Substitutions in a minibinder against a phage head closure protein

The target was a phage head closure protein.

Target sequence: MTAGRLRERLTFQRRAPIDDGYGNPVTGDWEDRFTVAARVKPSKGGETVLARRLQGVQPVVITVRSSTETRSVTPDWRAVDARTGTVYALRSAADMVEKNAYIEMLAESGVAS

Starting binder sequence: GYHRYEVWFILPDPKGGEPVIVRVNLIIADEDVEQLPEIMEQHRENIQEFLEEEAEEEEEEEQ

Backbone model:
């Protein structure tokens, strides 16, 4: 896969840690961390994917270059399409260590965040 | 929140010959760990497609 196939731009966000004034952490607002080129495509059909679509959720595969920034992403982050505002809730990320510099993520749009 | 795994996939080489091994560092949300075999299979299929796409791009460049 070449960089020319990474045609979307996704902003990756995490929840900012804040406290309640007593030193107890609570979940903050979504905080932008970085924006990178990405490819987003629908996940292929199967019973699980079809079931999610019937629940109004669109499973997708996100591909980004592996970098210090993208390797920091964990499944509690989300990605937002910079052009359309579509929100992708992340489920998993697979970093292909030896072959090259790409990470493939399973994500879903249509999920409440 | 999440679990980390090192996974080794043995995949057909789209160019023929010996199978290829793709090493992957996988991160999965805690709530999805019960679905690990399914999630691994989804990543395996996506990676196989990635290899096929690379082979197609190489073929197109040679023609």
């Amino acid at each position: 896969m070449t960089a020319g196939r990474l045609r979307e731009r996704l902003t990756f966000q995490r929840r900012a840690p804040i406290d309640d004034g007593y030193g107890n952490p609570v979940t903050g607002d979504w905080e932008d961390r970085f924006t990178v080129a990405a490819r987003v495509k629908p996940s292929k059909g199967g019973e699980t994917v079809l079931a999610r679509r019937l629940q109004g959720v669109q499973p997708v595969v996100i591909t980004v270059r592996s970098s210090t920034e993208t390797r920091s992403v964990t499944p509690d982050w989300r990605a937002v399409d910079a052009r359309t505002g579509t929100v992708y809730a992340l489920r998993s990320a697979a970093d292909m260590v030896e072959k090259n510099a790409y990470i493939e993520m399973l994500a879903e749009s249509g999920v409440a965040s | 929140g999440y679990h980390r795994y090192e996974v080794w996939f043995i995949l057909p080489d789209p160019k023929g010959g010996e199978p290829v091994i793709v090493r992957v560092n996988l991160i999965i949300a805690d709530e999805d760990v019960e679905q690990l075999p399914e999630i691994m299979e989804q990543h395996r299929e996506n990676i196989q497609e990635f290899l096929e796409e690379e082979a197609e791009e190489e073929e197109e460049e040679e023609q």

All structures and effects on binding below were computed, not measured, with each outcome resting on how a structure prediction model rated the interface.

Step 1. The binder substitutions Ile39Gln and Glu53Lys, both in the helix, were predicted to weaken binding. Gln39 gained a hydrogen bond to target Ser92, but Lys53 lost the salt bridge that Glu53 had made with target Arg39. Placing a positive charge near that arginine may have outweighed the gain. The starting design remained the running best.

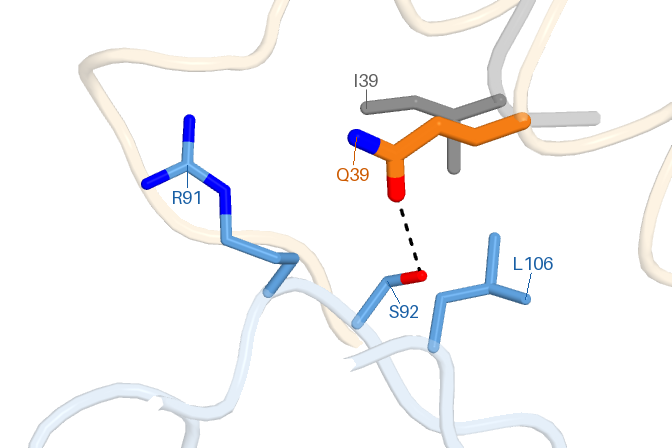
Ile39Gln beside target Arg91, Ser92 and Leu106, with the old side chain gray, the new one orange and target residues blue. Throughout, dashed lines are the polar contacts of just the one model drawn; only those that persist from model to model count as bonds in the text.

Step 2. With Val24Leu in the second strand and His43Ala in the helix, the binder was predicted to bind far more weakly and could not be placed reliably. Val24 had rested against target Ala94, while His43 had hydrogen-bonded to target Ser92 and touched Ala94, Met105 and Leu106. Alanine could offer neither that bond nor that bulk, though the larger Leu24 may also have contributed.

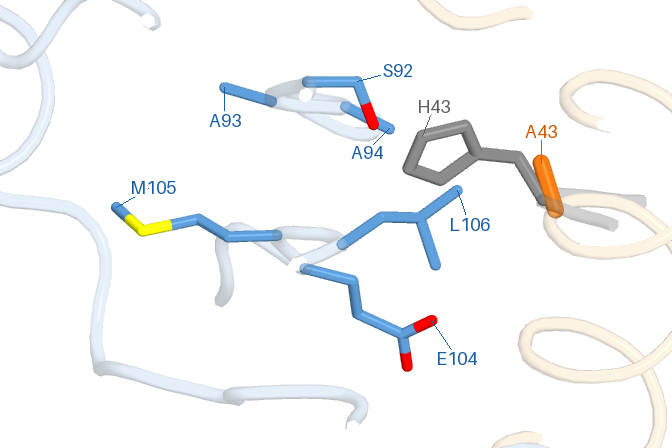
His43Ala among target Ser92, Ala94, Met105 and Leu106.

Step 3. Tyr2Gln and Asn25Leu left predicted binding about the same and were not kept. In the first strand, Gln2 retained tyrosine's contact with target Thr74 but lost Pro75. Leu25, like asparagine, made a backbone hydrogen bond to target Asp95 and lay against Val97, which suggested that this strand pairing tolerated different side chains.

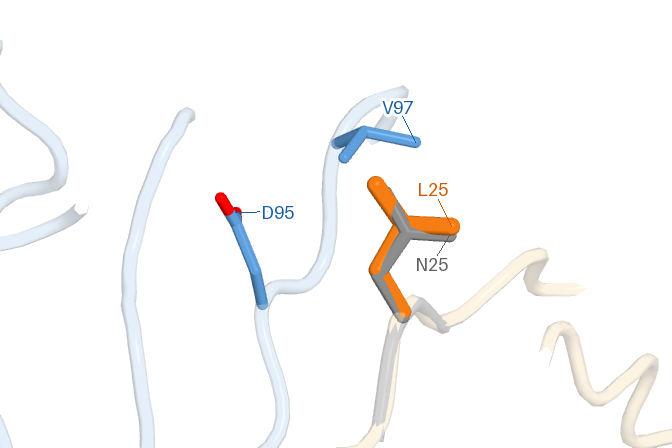
Asn25Leu next to target Asp95 and Val97.

Step 4. Ile27Gly and Phe50Leu gave a design predicted to bind more tightly, and it became the running best. Gly27 lost contact with target Pro75 but kept the backbone bond to Ala93. In the helix, Leu50 touched only target Met1, whereas phenylalanine had also reached Met96 and Tyr102. Elsewhere, binder Ala29 and Asp32 gained packing against target Arg91, and binder Ile39 against target Leu106. The smaller residues may have let the binder settle more snugly.

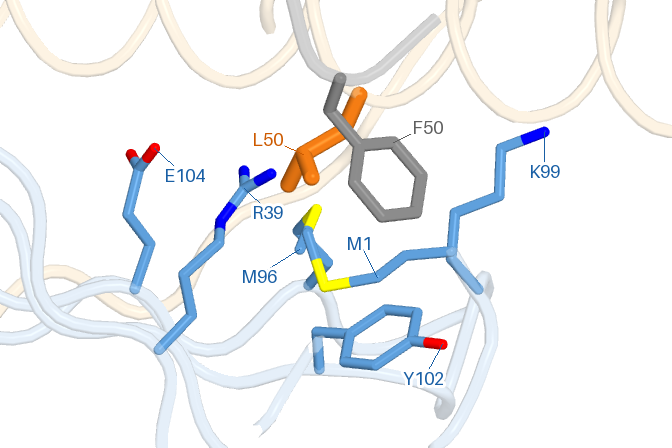
Phe50Leu near target Met1, Met96 and Tyr102.

Step 5. Val24Ile, Ala29Ser, Glu49Asp and Glu54Tyr were expected to hurt greatly. The binder shifted, and its position 29 lost the backbone bond to target Arg91. The shorter Asp49 paired with target Lys44 but no longer Lys41, and Tyr54 exchanged a hydrogen bond to target Met1 for contact with Tyr102. Ile24 still met target Ala94. No single cause could be separated out.

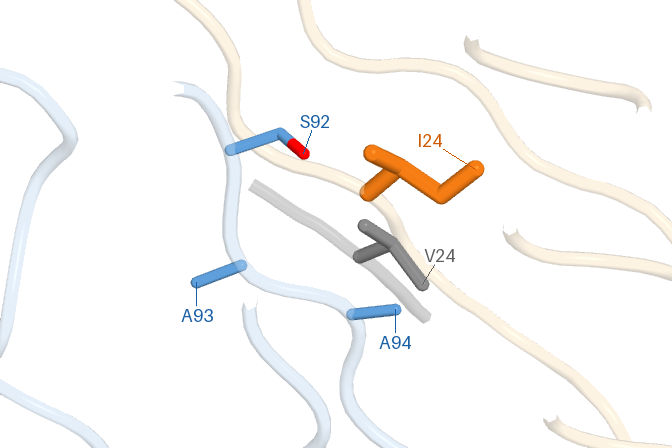
Val24Ile near target Ser92, Ala93 and Ala94, with the old binder laid onto the new pose.

Step 6. Much weaker binding was predicted for Asn25Leu, Ala29Gly, His43Leu and Asn46Lys, and no dependable complex emerged. In the running best, His43 hydrogen-bonded to target Ser92 and Glu104, and binder Asn46 lay against target Val61 and Glu104. A leucine side chain cannot form those bonds, so the loss of histidine was again a plausible cause.

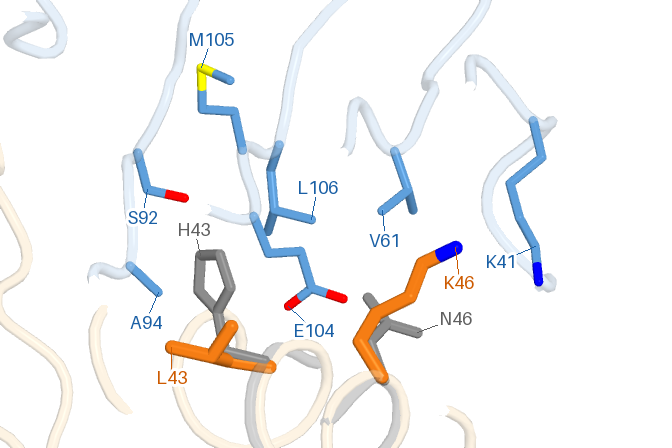
His43Leu and Asn46Lys near target Val61, Ser92 and Glu104, with the variant laid onto the earlier pose.

Step 7. Glu49Ser and Leu50Phe were expected to hurt. Serine gave up glutamate's salt bridges to target Lys41 and Lys44, while the restored phenylalanine added contact with target Tyr102. Either the lost charge pairing or the partial reversal of step 4 could have been responsible.

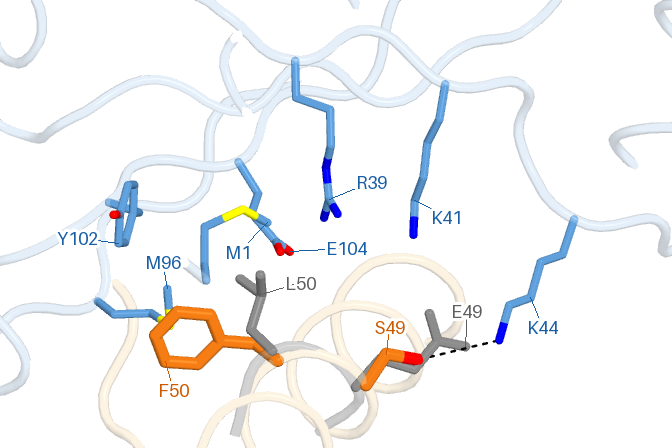
Leu50Phe and Glu49Ser with target Met1, Lys41, Lys44 and Tyr102.

Step 8. The variant carrying Tyr2Asn, Arg23Ile, Leu26Tyr and Ile39Asp was predicted to bind far more weakly. Binder position 23 switched its backbone bond from target Val97 to Asp95, and position 26 moved from target Ala94 to Ser92, as though the strand had slipped by two residues. Asn2 lost target Thr74 and Pro75. Asp39 gained a salt bridge to target Arg91, but binder Ala29 lost its hold on that residue.

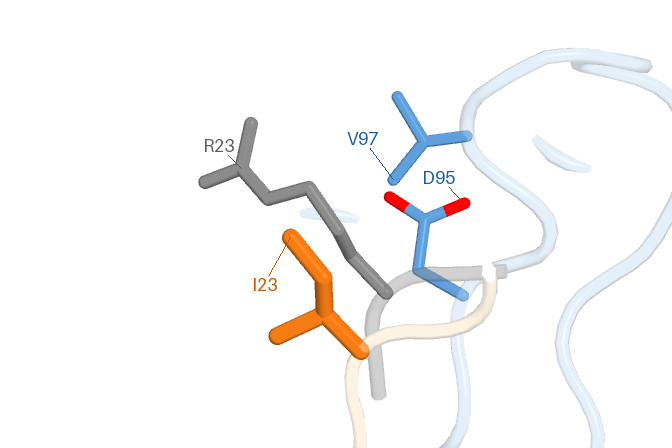
Arg23Ile beside target Asp95 and Val97, with the old binder laid onto the new pose.

Step 9. Leu26Ala, Glu38Gln, Leu51Pro and Glu53Ser were expected to hurt severely, leaving the binder's placement uncertain. Leu26 had touched target Ala94, Glu38 had hydrogen-bonded to target Thr48, and Glu53 had paired with target Arg5 and Arg39. Leu51 had hardly reached the target, but proline there may have disrupted the helix.

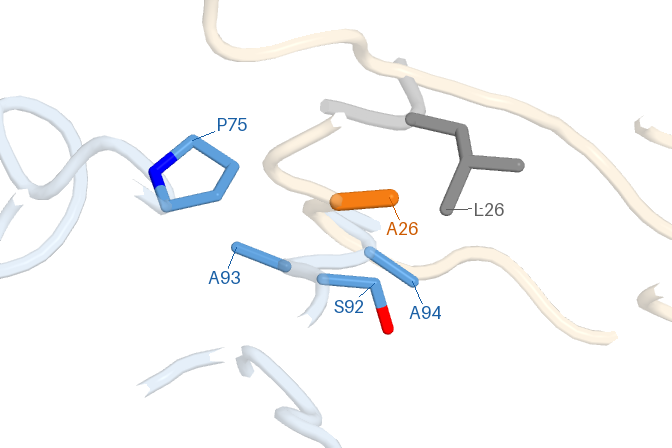
Leu26Ala near target Pro75, Ser92 and Ala94, with the variant laid onto the earlier pose.

Step 10. For Gly1Asp and Leu26Ala, the prediction was much weaker binding. Asp1 brought a negative charge close to target Asp76. Ala26 still touched target Ala94, but binder Val24 lost target Met96, and binder Glu53 lost target Arg5. Charge repulsion and reduced hydrophobic bulk were both reasonable explanations.

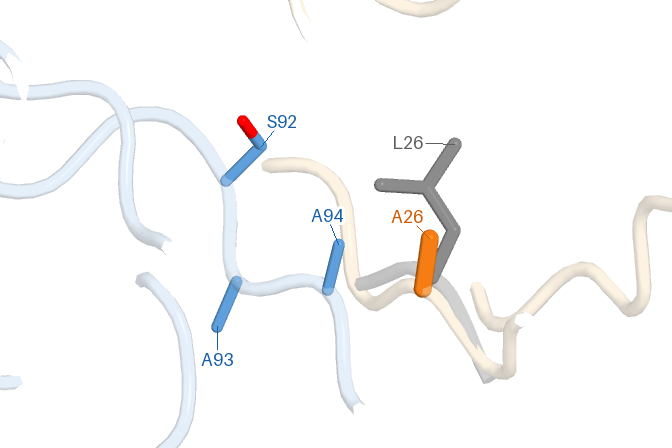
Leu26Ala against target Ser92, Ala93 and Ala94.

Step 11. Gly27Lys and Leu50Arg made no appreciable difference to predicted binding, so the running best stood. Lys27 kept the backbone bond to target Ala93, hydrogen-bonded to the target backbone at Arg71 and Val73, and touched Thr74 and Pro75. Arg50 added a salt bridge to target Glu104 and contact with Met96 and Tyr102, while binder Val24 lost target Met96. Extra contacts did not by themselves make a better design.

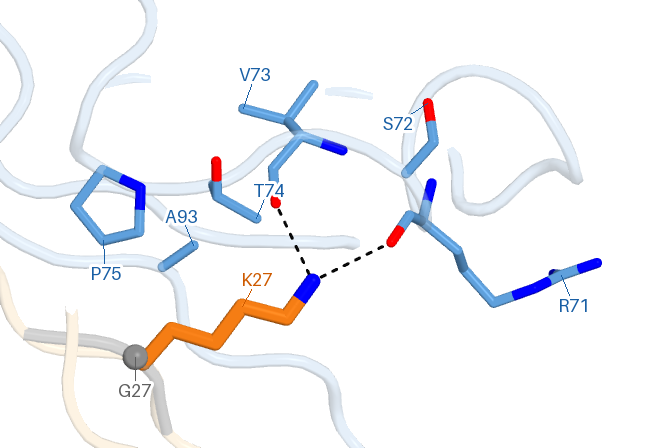
Gly27Lys with target Arg71, Val73, Thr74, Pro75 and Ala93.

Step 12. Ile28Phe and Glu57Val were predicted to weaken binding sharply. Near the end of the helix, Val57 touched target Thr2 but gave up the salt bridge to Arg5. In the strand, Phe28 pressed against target Ser92, which isoleucine had only grazed. Binder Ala29 and Asp32 lost packing against target Arg91, perhaps because the ring crowded them away.

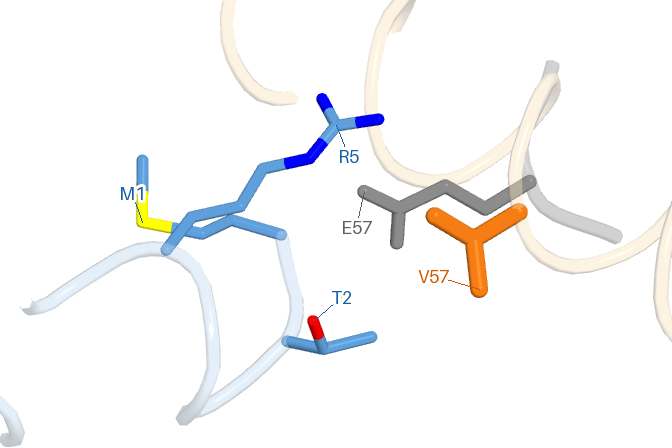
Glu57Val near target Met1, Thr2 and Arg5.

Step 13. With Ala29Met and Asp32Gln, the design was predicted to bind more weakly. Met29 reached target Pro75 and Asp76 but lost the backbone bond to Arg91. In the following loop, Gln32 replaced a salt bridge to target Arg91 with a hydrogen bond. Methionine may have been too large for the strand's end to stay paired.

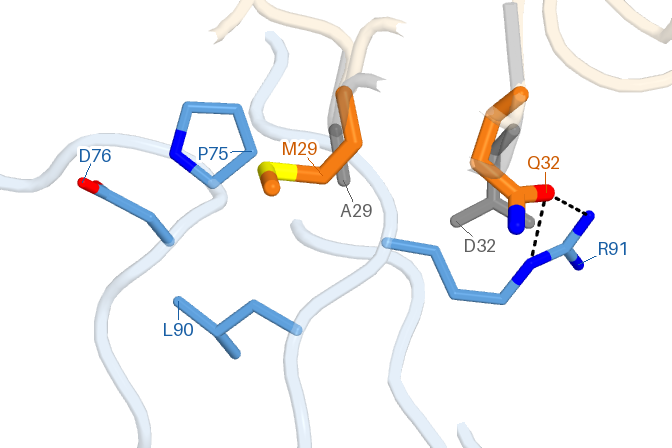
Ala29Met and Asp32Gln beside target Pro75, Asp76 and Arg91.

Step 14. Leu26Pro, Asp32Asn, Glu53Asn and Glu54Asp were expected to hurt badly. Asn32 lost the salt bridge to target Arg91, and Asn53 those to target Arg5 and Arg39, whereas Asp54 kept its bond to target Met1. Pro26 still touched target Ala94, but binder Val24 no longer did. Proline suits strands poorly, so distortion may have compounded the lost charges.

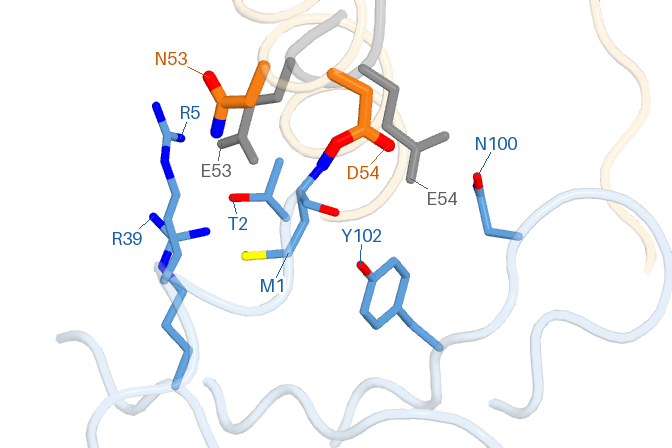
Glu53Asn and Glu54Asp near target Met1, Arg5 and Arg39.

Step 15. Predicted binding was essentially unchanged by Ile39Val, Gln42Glu, Leu51Lys and Glu57Arg, and none was carried forward. Glu42 gained a hydrogen bond to target Ser43, and Lys51 took over from binder Arg23 in pairing with target Glu98. Val39 drew back from target Leu106, and Arg57 lost the bridge to target Arg5. Gains and losses apparently cancelled.

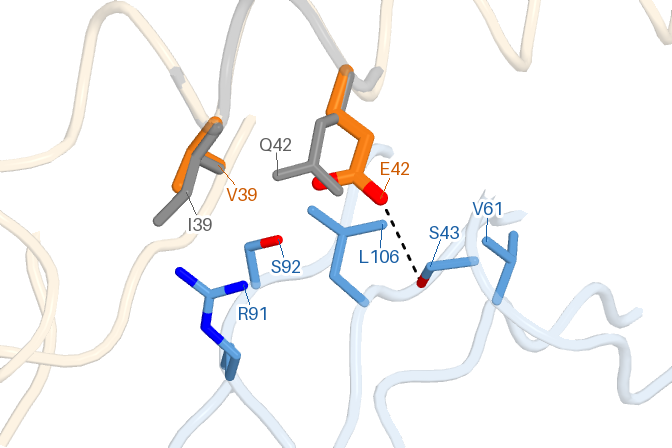
Gln42Glu and Ile39Val with target Ser43, Arg91 and Leu106.

Step 16. Val24Thr, Gln42Trp, Glu53Asp and Glu54Ile led to weaker predicted binding. Trp42 spread from target Leu106 onto Ser43, Val61 and Met105, and Thr24 added target Asp95. However, Asp53 kept only the bridge to target Arg39, Ile54 lost the bond to target Met1, and binder His43 lost its bond to target Glu104. Broader packing seemingly did not repay these polar losses.

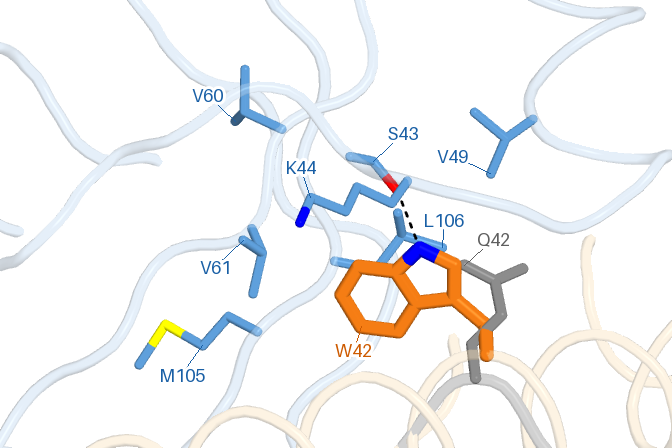
Gln42Trp among target Ser43, Val61, Met105 and Leu106.

Step 17. Arg23Pro, Ile28Val, Ala29Ser and Asp32Ser were expected to help, and all four entered the running best. Pro23 kept the backbone bond to target Val97, as proline can through its carbonyl, and Val28 remained at the fringe of the interface. Ser29, unlike in step 5, held the backbone bond to target Arg91 and added contact with Pro75. Salt bridges to target Glu98 and Arg91 disappeared, so the contacts did not readily explain the gain. Proline may have stiffened the strand in a suitable shape.

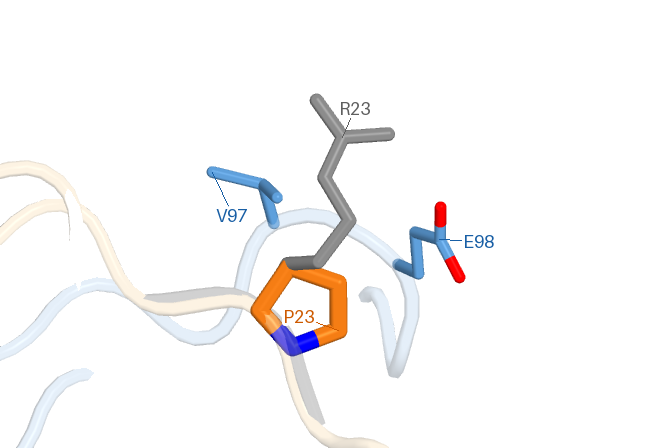
Arg23Pro beside target Val97 and Glu98.

Step 18. Val24Ile, Leu26Phe, Val28Glu and Asn46Ser produced a variant predicted to bind far more weakly, with no trustworthy bound arrangement. Val24 and Leu26 had both rested on target Ala94, where larger side chains may not have fitted. Glu28 added charge at the interface's edge, and Ser46 shortened a side chain that had reached target Val61 and Glu104.

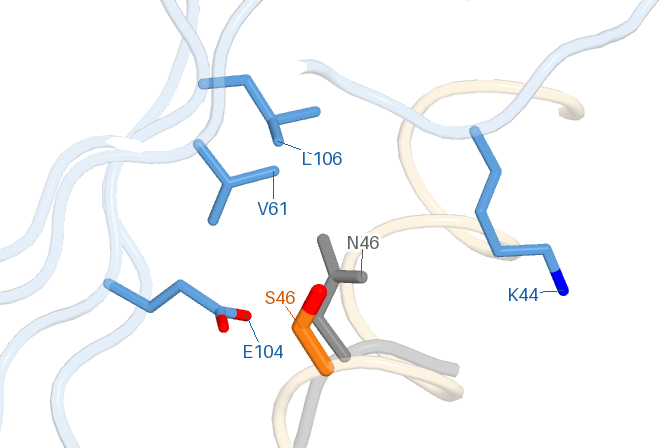
Asn46Ser near target Val61 and Glu104.

Step 19. Leu26Trp, Gln42Leu, Ile47Leu and Glu53Gln were expected to hurt greatly. The first three kept their respective contacts with target Ala94, Leu106 and Met96, while Gln53 reduced the salt bridge with target Arg39 to a hydrogen bond. Binder Pro23 and Ser29 lost packing against target Glu98 and Arg91, possibly because tryptophan displaced the strand.

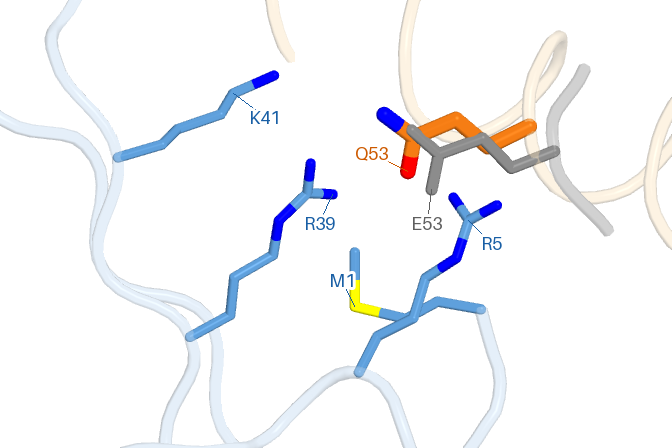
Glu53Gln near target Arg5, Arg39 and Lys41.

The design from step 17 was the best overall and was predicted to bind far more tightly than the start. It carried Arg23Pro, Ile27Gly, Ile28Val, Ala29Ser, Asp32Ser and Phe50Leu.

Final binder sequence: GYHRYEVWFILPDPKGGEPVIVPVNLGVSDESVEQLPEIMEQHRENIQELLEEEAEEEEEEEQ

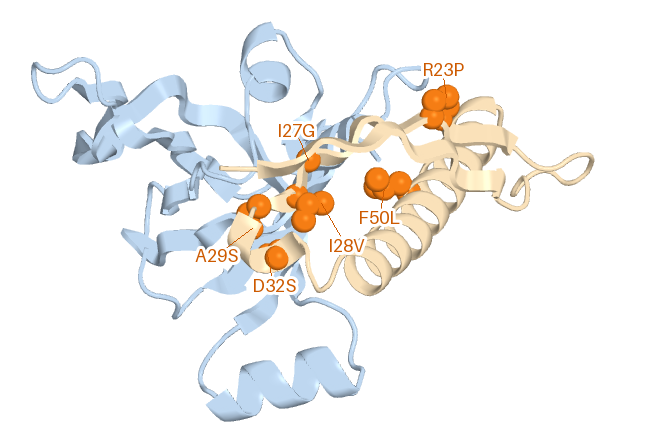
The final complex, with the target pale blue, the binder pale orange and side chains that differ from the start as orange spheres.

The predictions favored a binder strand paired through its backbone at positions 23, 25, 27 and 29 with target Val97, Asp95, Ala93 and Arg91. Positions 25 and 27 accepted varied side chains, while small alanine or serine suited position 29. Binder Val24 and Leu26 supplied moderate hydrophobic bulk over target Ala94. Every variant that altered either fared worse, although always alongside other substitutions.

Along the helix, with the same caveat, the predictions favored His43, hydrogen-bonded to target Ser92 and Glu104, and glutamates at 49 and 53 facing target Lys41, Lys44 and Arg39. Binder salt bridges from positions 23 and 32 appeared dispensable. The predictions argued against resizing Leu26, replacing His43, adding bulk at 28 or 29, putting proline at 26 or within the helix, and placing an acid near target Asp76. Overall, they favored preserving strand pairing and fit over simply adding contacts.